The target is a Nudix hydrolase domain-containing protein from Lactobacillales.

Target sequence: METYHRAFGVYGIIGDEHALVVTKKFGGPYTNRYDLPGGSLADSEPLLAAIRREIQEETGLIPTELTQLGITSFRYPWQFKQWRMNQHLAVFYRVTRTTGQLAEHVANFDGQDSHGASRVPLHTLTEANASPLVLKAKAVLLSGRFDPSDQTYPDWTVLDHLVY

Starting minibinder sequence: MLTRKEIREIYKEKLKKKAEEYKKKLEEKHGGEVTIMPRVKPHRMEMQIIVNDKPYNADLEGEQDQYEEMIKEIFEKFKKAIQ

A model of the two together, with the target as the first chain:
């Protein structure tokens, strides 16, 4: 009987019906895909503090208006330590106002600070290049609604090549 | 006394300097463009190195008092993976 590895994080939806702010993932099941700005909590960190910190650290943007949409989970096969299945619980925040500048210098490391974030057209984001979180965010931006239903992938591929 | 954020910034800069040194060595050895993207998070240190369009990734769990050892470990991982 399979047991699931469980992960938890807070994530921000920054964009509109044309484009979404995304990050580049370096580890875990979404390696080499676009992902949402976000992540796990620091020790004792409240949810709102965590999402503000993650957005600023990963994108350079400072969220000034945001609303918690809800929580859902994504479940799929993924080998990690003793687990062969993963369940990723994610709290989604819709970010409607920011200040600051998006840190977009991700392709080259030339001695400048880089957060690895970019604003990407929605139509280019697919299951082939993005995490389930990005696809959920895309659906929210296009429909105006957050569907909290769990999403289960019978198969999941961890990429070994860049798609961004 | 330094805050947790200030400690992260200090180690982010240290990691960045070591990454710049390693980038130069990789570019000399492999010819062509090398990109390194380091990240220091409260419970993790992450890095992606791209050598001629091939990505190498590392993701180490640890706390702030382990950052110095994690910097050493992350570069040892890349040295083994990137010949």
């Amino acid at each position: 009987m399979e047991t699931y590895h469980r992960a938890f994080g807070v994530y921000g939806i920054i964009g509109d019906e044309h484009a979404l702010v995304v990050t580049k993932k370096f580890g875990g099941p979404y390696t080499n895909r676009y992902d949402l700005p976000g992540g796990s909590l620091a020790d004792s960190e409240p949810l709102l503090a965590a999402i503000r910190r993650e957005i600023q650290e990963e994108t350079g943007l400072i969220p000034t208006e945001l609303t918690q949409l809800g929580i859902t989970s994504f479940r799929y096969p993924w080998q990690f330590k003793q687990w062969r299945m993963n369940q990723h619980l994610a709290v989604f925040y819709r970010v409607t106002r920011t200040t600051g500048q998006l840190a977009e210098h991700v392709a080259n490391f030339d001695g400048q600070d880089s957060h690895g974030a970019s604003r990407v057209p929605l139509h280019t984001l697919t299951e082939a290049n993005a995490s389930p979180l990005v696809l959920k965010a895309k659906a929210v931006l296009l429909s105006g609604r957050f569907d909290p239903s769990d999403q289960t992938y019978p198969d999941w591929t961890v990429l070994d090549h860049l798609v961004y | 006394m330094l805050t947790r954020k200030e400690i992260r910034e200090i180690y982010k800069e240290k990691l960045k300097k070591k990454a710049e040194e390693y980038k130069k060595k990789l570019e000399e050895k492999h010819g062509g463009e090398v990109t390194i993207m380091p990240r220091v998070k409260p419970h993790r240190m992450e890095m992606q190195i791209i050598v001629n369009d091939k990505p190498y990734n590392a993701d180490l769990e640890g706390e702030q008092d382990q950052y110095e050892e994690m910097i050493k470990e992350i570069f040892e991982k890349f040295k083994k993976a990137i010949q």

All structures and outcomes described here are computational predictions, and none has been tested experimentally.

## Mutant 1: E20L and Q48M

Introducing E20L and Q48M into the starting binder is predicted to weaken binding. In helix 1, L20 rests against target F109 as the glutamate does. In strand 2, M48 keeps contact with target F26 and reaches L162, but gives up the glutamine's hydrogen bonds to target N32 and Y164. The salt bridge from binder R8 to target E57 also disappears. New hydrogen bonds elsewhere apparently do not compensate, and the starting design remains the incumbent, the best design so far.

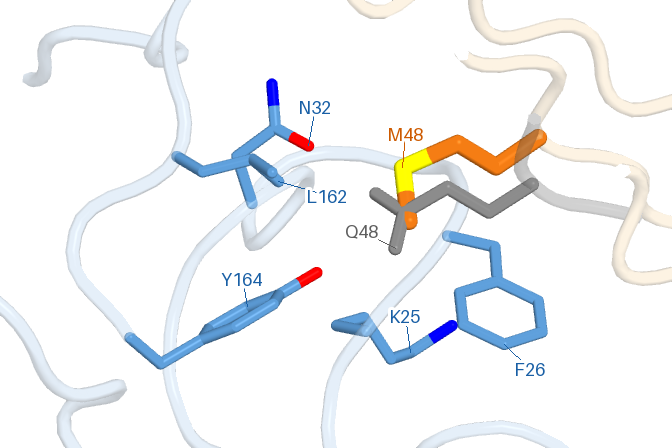
Q48M, with the old side chain in gray, the new one in orange, and target residues including F26, N32 and Y164 in blue. Each close-up shows one of several predicted models, with close polar atoms joined by dashes; only those that persist from model to model count as bonds in the text.

## Mutant 2: E20N and E46F

The mutant carrying E20N and E46F is predicted to bind worse than the incumbent. Both side chains extend their contacts, N20 from target F109 to D110, and F46 from target F26 to G27. However, binder R39 loses its hydrogen bond to the target K24 backbone, and binder N57 its bond to target N32. The added packing may be worth less than these polar interactions.

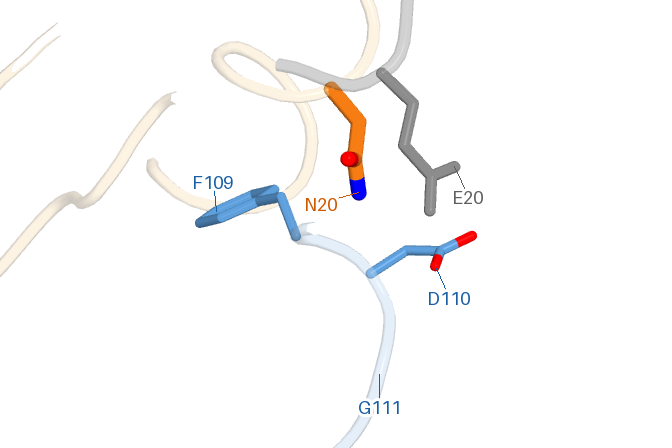
E20N beside target F109, D110 and G111.

## Mutant 3: E46P and N57Y

Together, E46P and N57Y are predicted to be strongly deleterious. In the incumbent, both positions lie against target F26, and binder N57, in strand 3, also touches target T31 and hydrogen-bonds to N32. The mutant cannot be placed reliably on the target. Proline restricts the backbone and tyrosine is much larger than asparagine, so this pair alone does not reveal which replacement is responsible.

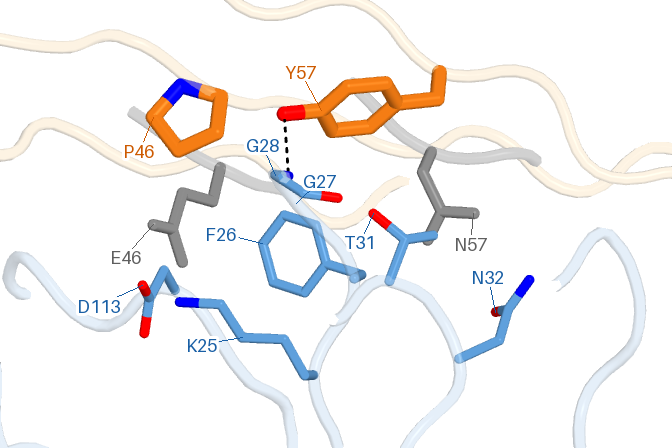
N57Y and E46P with target F26, G27, T31 and N32.

## Mutant 4: R8K and K41I

The replacements R8K and K41I are predicted to diminish binding sharply. Binder K41, in strand 1, forms salt bridges with target E54 and E58, whereas isoleucine finds no lasting partner. Binder K8 only grazes target E57, with which the arginine pairs, and the binder shifts position. A plausible cause is the loss of charge pairing along this acidic target helix.

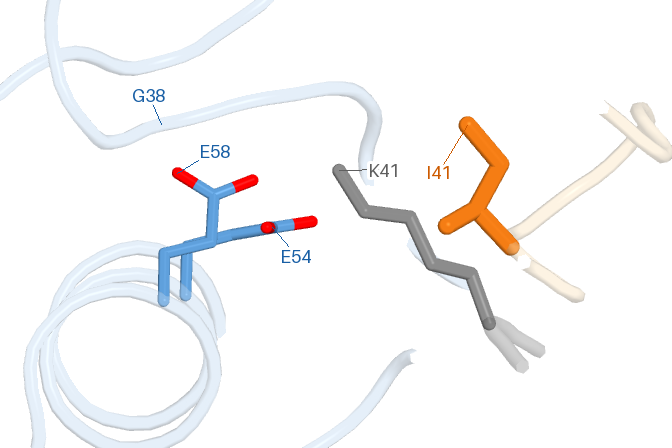
K41I near target G38, E54 and E58.

## Mutant 5: R8H and Q48Y

With R8H and Q48Y, the design is predicted to bind far worse, and no dependable binding mode emerges. Histidine, shorter than arginine and mostly uncharged, is an unlikely substitute in the salt bridge to target E57. Tyrosine may be too bulky for the site where the glutamine meets target F26, N32 and Y164.

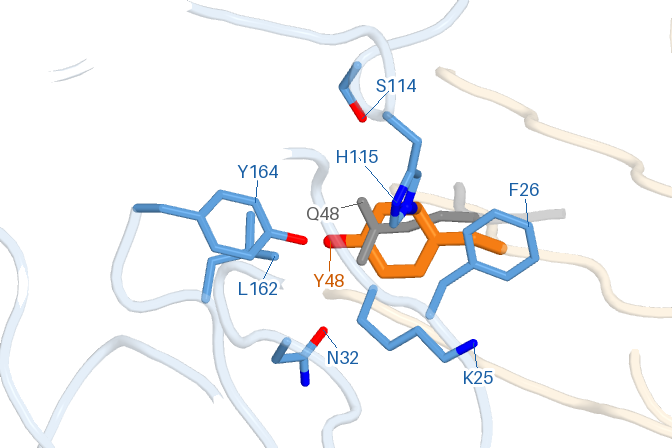
Q48Y among target F26, N32, L162 and Y164.

## Mutant 6: M37Q and K41G

Combining M37Q with K41G is predicted to weaken binding. Binder Q37 retains the methionine's contact with target F26 but not with V106, and glycine has no side chain to offer target E54 and E58. Packing by binder K23, P42 and I50 also recedes. As in mutant 4, removing the lysine accompanies a poorer prediction, although its effect is not isolated.

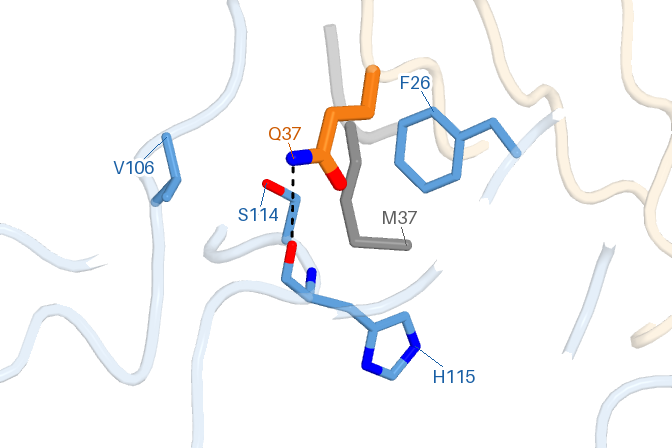
M37Q with target F26, V106, S114 and H115.

## Mutant 7: K16S and T35I

The pair K16S and T35I is predicted to be neutral, so the incumbent stands. Binder S16 still touches target F109, while I35 lacks the threonine's hydrogen bond to the target A107 backbone. Binder R8 also loses its salt bridge to target E57. These interactions may be dispensable, or their loss may be offset as binder R44 moves away from the similarly charged target K25.

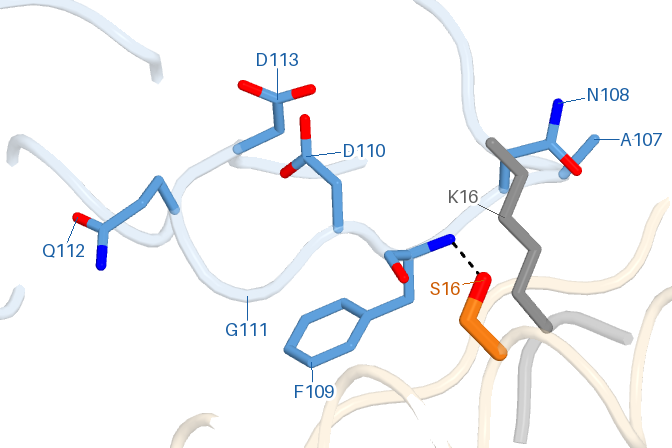
K16S beside the target loop from A107 to D113.

## Mutant 8: K12R and Q48R

K12R with Q48R is predicted to diminish binding severely, leaving the binder's placement uncertain. Binder K12 has no persistent target contact in the incumbent, whereas Q48 hydrogen-bonds to target N32 and Y164. A longer, positively charged side chain may fit that site poorly, though a contribution from K12R cannot be excluded.

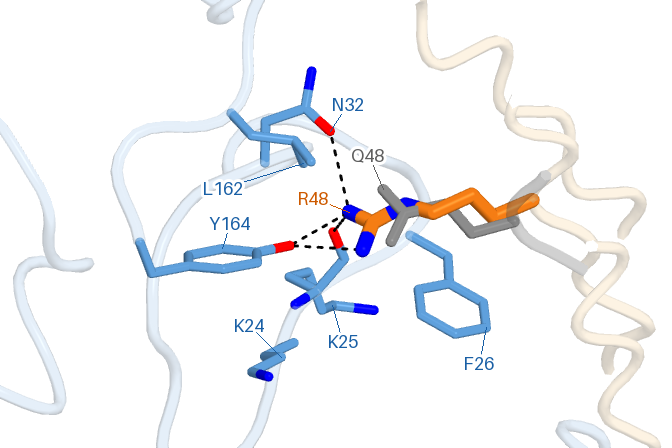
Q48R with target K24, K25, F26, N32 and Y164.

## Mutant 9: P38A and M47L

The mutant bearing P38A and M47L is predicted to bind about as well as the incumbent, and is not carried forward. Binder A38 gives up the proline's packing against target F109 and only brushes F26. Binder position 47 is marginal to target F26 as either methionine or leucine. Neither original side chain appears essential.

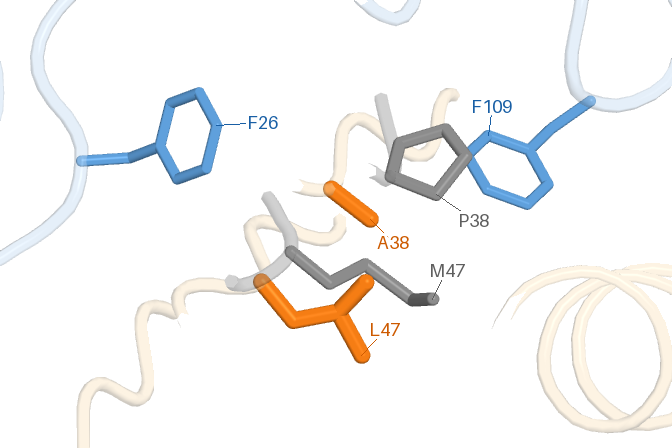
P38A and M47L near target F26 and F109.

## Mutant 10: P38A and N57D

Pairing P38A with N57D is predicted to be deleterious. Binder A38 again leaves target F109, and D57 keeps contact with target T31 but loses F26 and the hydrogen bond to N32. The binder shifts, separating its Q48 from target Y164 and its I50 from target L162. Since P38A is tolerated in mutant 9, N57D is the likelier cause, perhaps because aspartate adds a charge and cannot donate a hydrogen bond as asparagine can.

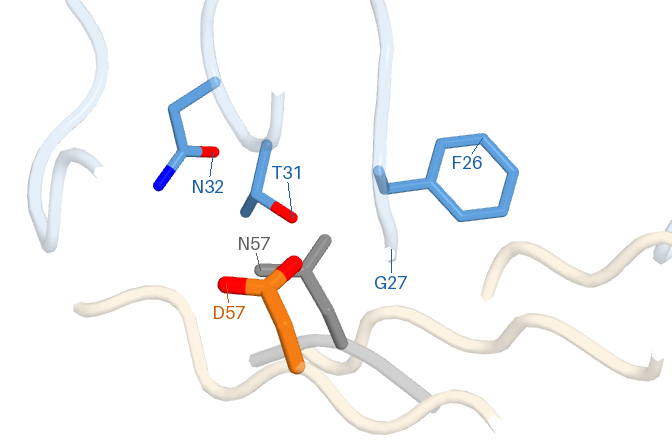
N57D against target F26, G27, T31 and N32.

## Mutant 11: M47L and N57E

M47L and N57E together are predicted to weaken binding greatly, and the modelled complex is too uncertain for its contacts to be read. The tolerance of M47L in mutant 9 points toward N57E. Glutamate is charged and longer than asparagine, and probably cannot reproduce its fit against target F26, T31 and N32.

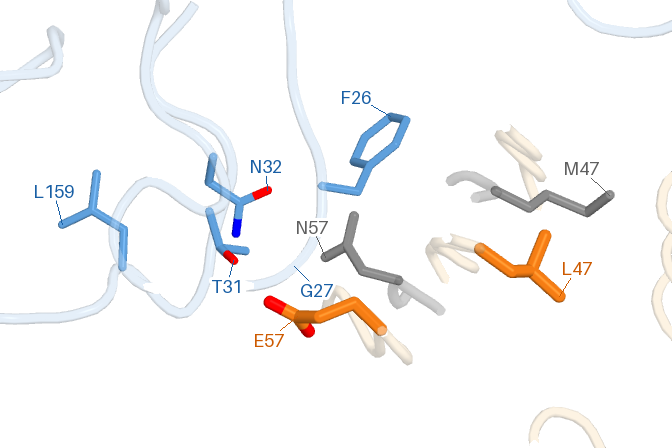
N57E and M47L with target F26, T31, N32 and L159.

## Mutant 12: K41L and N57T

The combination of K41L and N57T is predicted to be highly deleterious, with no well-defined complex. Leucine cannot replace the lysine's salt bridges to target E54 and E58, and the short, branched threonine may not reach target N32. Separate polar anchors are altered at once, so their shares in the outcome are unknown.

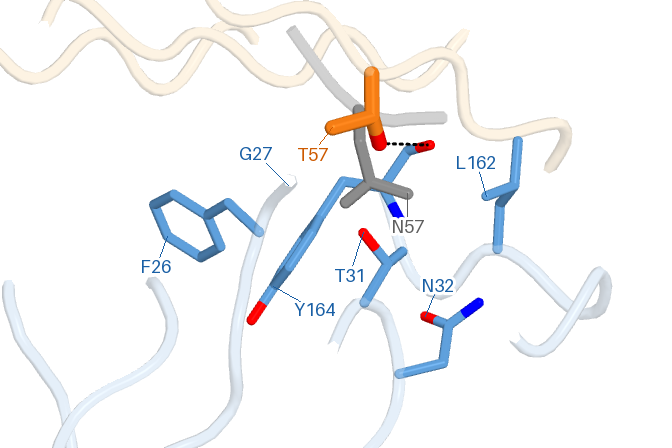
N57T near target F26, T31, N32 and Y164.

## Mutant 13: M37R and E46P

Introducing M37R and E46P is predicted to boost binding, and this mutant becomes the incumbent. Both positions stay against target F26, and binder P42 gains contact with target L41. Yet binder R37 loses target V106 and approaches the positive target K24, while binder R39 loses its hydrogen bond to that residue's backbone. The contacts therefore do not readily explain the gain. The tolerance of P46 here does suggest that N57Y is the main liability in mutant 3.

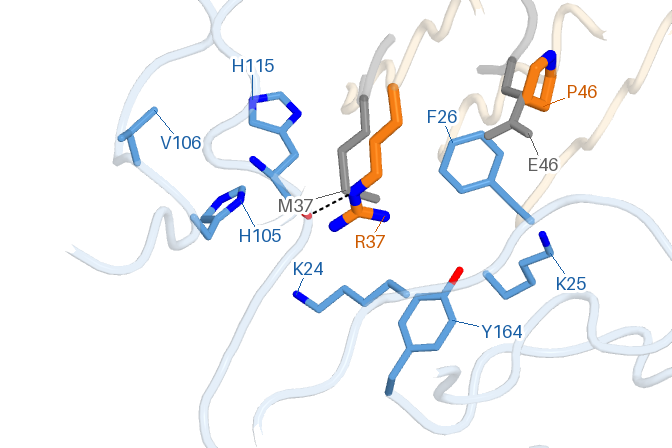
M37R and E46P with target K24, K25, F26 and V106.

## Mutant 14: Q48N and N57F

On the new incumbent, Q48N and N57F are predicted to diminish binding drastically, and the binder has no reliable orientation. Asparagine preserves the amide at position 48 but may be too short to bridge target N32 and Y164. Phenylalanine at position 57 has no side-chain hydrogen bond to offer target N32.

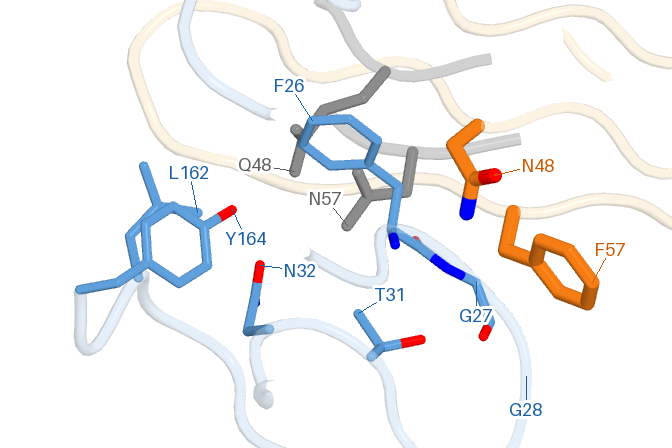
Q48N and N57F among target F26, T31, N32 and Y164.

## Mutant 15: R37L and P55W

The mutant with R37L and P55W is predicted to bind much worse. In the incumbent, binder R37 lies against target F26 and binder P55 against target L162. Tryptophan could crowd the latter site, and removing proline could loosen strand 3, but without a trustworthy structure neither replacement can be singled out.

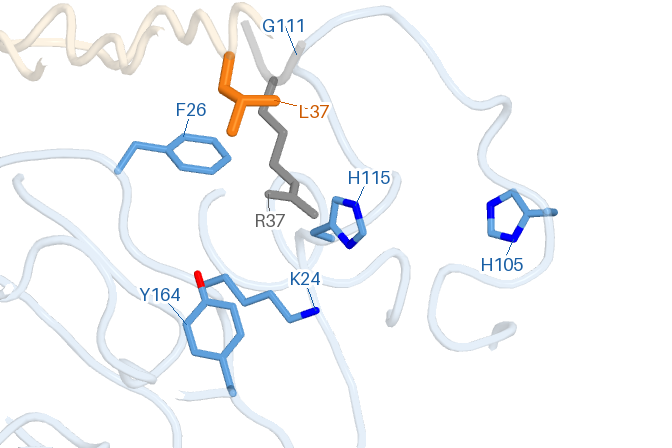
R37L near target K24, F26, H105 and H115.

## Mutant 16: R44Q and Q48I

R44Q combined with Q48I is predicted to weaken binding markedly, and no credible docking arrangement results. Neutralizing binder R44 should ease repulsion from target K25, but isoleucine cannot make the glutamine's hydrogen bonds to target N32 and Y164. The outcome is consistent with the earlier mutants that lack Q48.

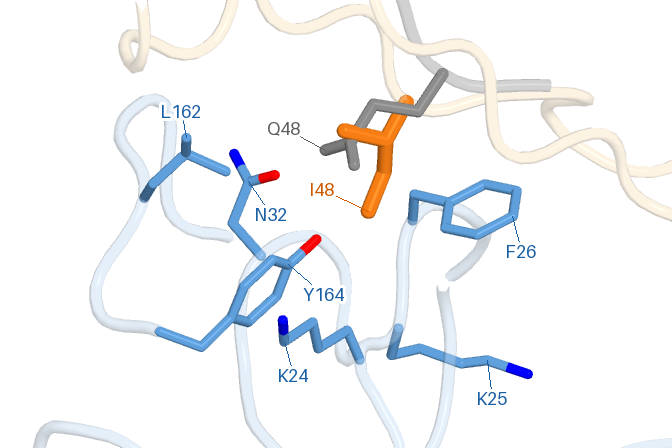
Q48I, overlaid on the earlier design's pose, with target F26, N32, L162 and Y164.

## Mutant 17: K16Y and P42L

The replacements K16Y and P42L are predicted to be deleterious. Binder Y16 reaches target F109, which the lysine no longer steadily contacts in this incumbent. In the binder's loop, L42 keeps target A42 but loses the proline's contacts with target L41 and R53, and binder R4 parts from target D43. The compact proline may seat this loop better than leucine does.

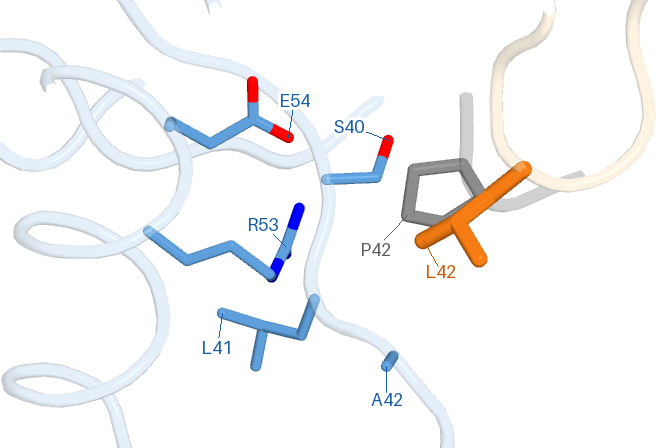
P42L beside target L41, A42 and R53.

## Mutant 18: R4S and K12R

R4S with K12R is predicted to strengthen binding, and both replacements are kept. Binder S4 gives up the arginine's packing and salt bridge with target D43. Binder K12 pairs with target E57 in the incumbent, and R12 preserves that salt bridge. Arginine's broad guanidinium group may engage the carboxylate more favorably, but the contacts do not establish this, and the credit belongs to the pair.

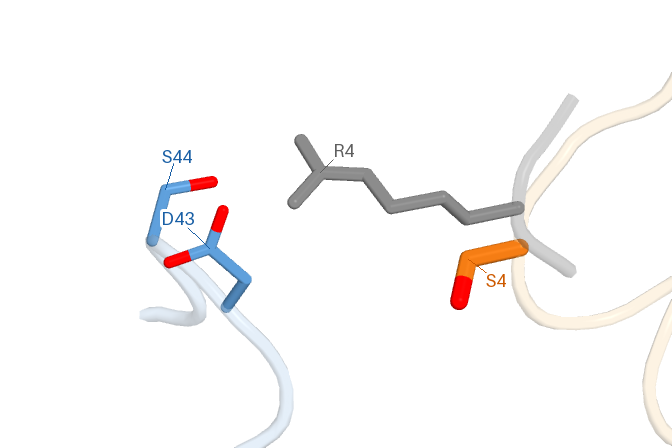
R4S near target D43 and S44.

## The resulting design

Mutant 18 is the best design overall. It carries R4S, K12R, M37R and E46P, has a confidently modelled interface, and is predicted to bind far better than the starting design.

Final sequence: MLTSKEIREIYREKLKKKAEEYKKKLEEKHGGEVTIRPRVKPHRMPMQIIVNDKPYNADLEGEQDQYEEMIKEIFEKFKKAIQ

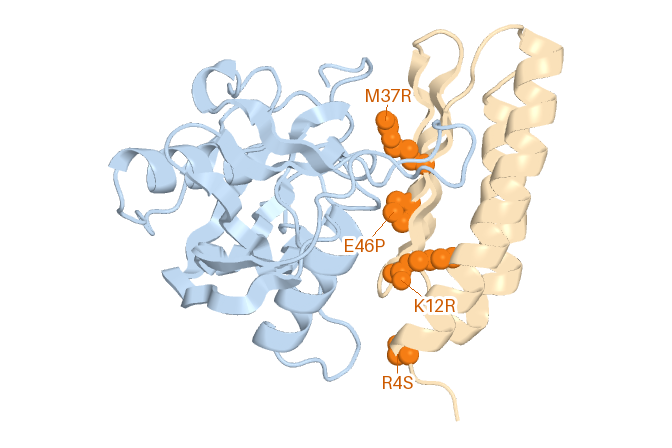
The whole final complex, with the target in pale blue, the binder in pale orange, and side chains that differ from the start as orange spheres.

The predictions favor a binder whose strands cover target F26 and satisfy the polar groups beside it. Binder R37, R39, P46, Q48 and N57 all pack against that residue, while I50 and P55 provide nonpolar contact with target L162. The clearest preferences are for glutamine at position 48, bonded to target N32 and Y164, and asparagine at position 57, bonded to target N32. Every mutant that alters either is predicted to bind worse, although each also carries a second replacement. Aromatic, aliphatic and charged substitutes are best avoided here, as are even the close analogues tried.

Along the target's acidic helix, the predictions favor positive side chains: lysine at binder position 41 for target E54 and E58, and a basic residue at position 12 for target E57. Mutants with glycine or a hydrophobic residue at position 41 all fare worse. In the adjoining binder loop, proline appears to suit position 42, next to the hydrogen bond from H43 to the target L41 backbone. Contacts with target F109 and D43 seem more expendable, and some proximity of like charges is tolerated. On the whole, the predictions favor preserving the amide hydrogen bonds and the K41 salt bridges over exchanging them for more hydrophobic surface.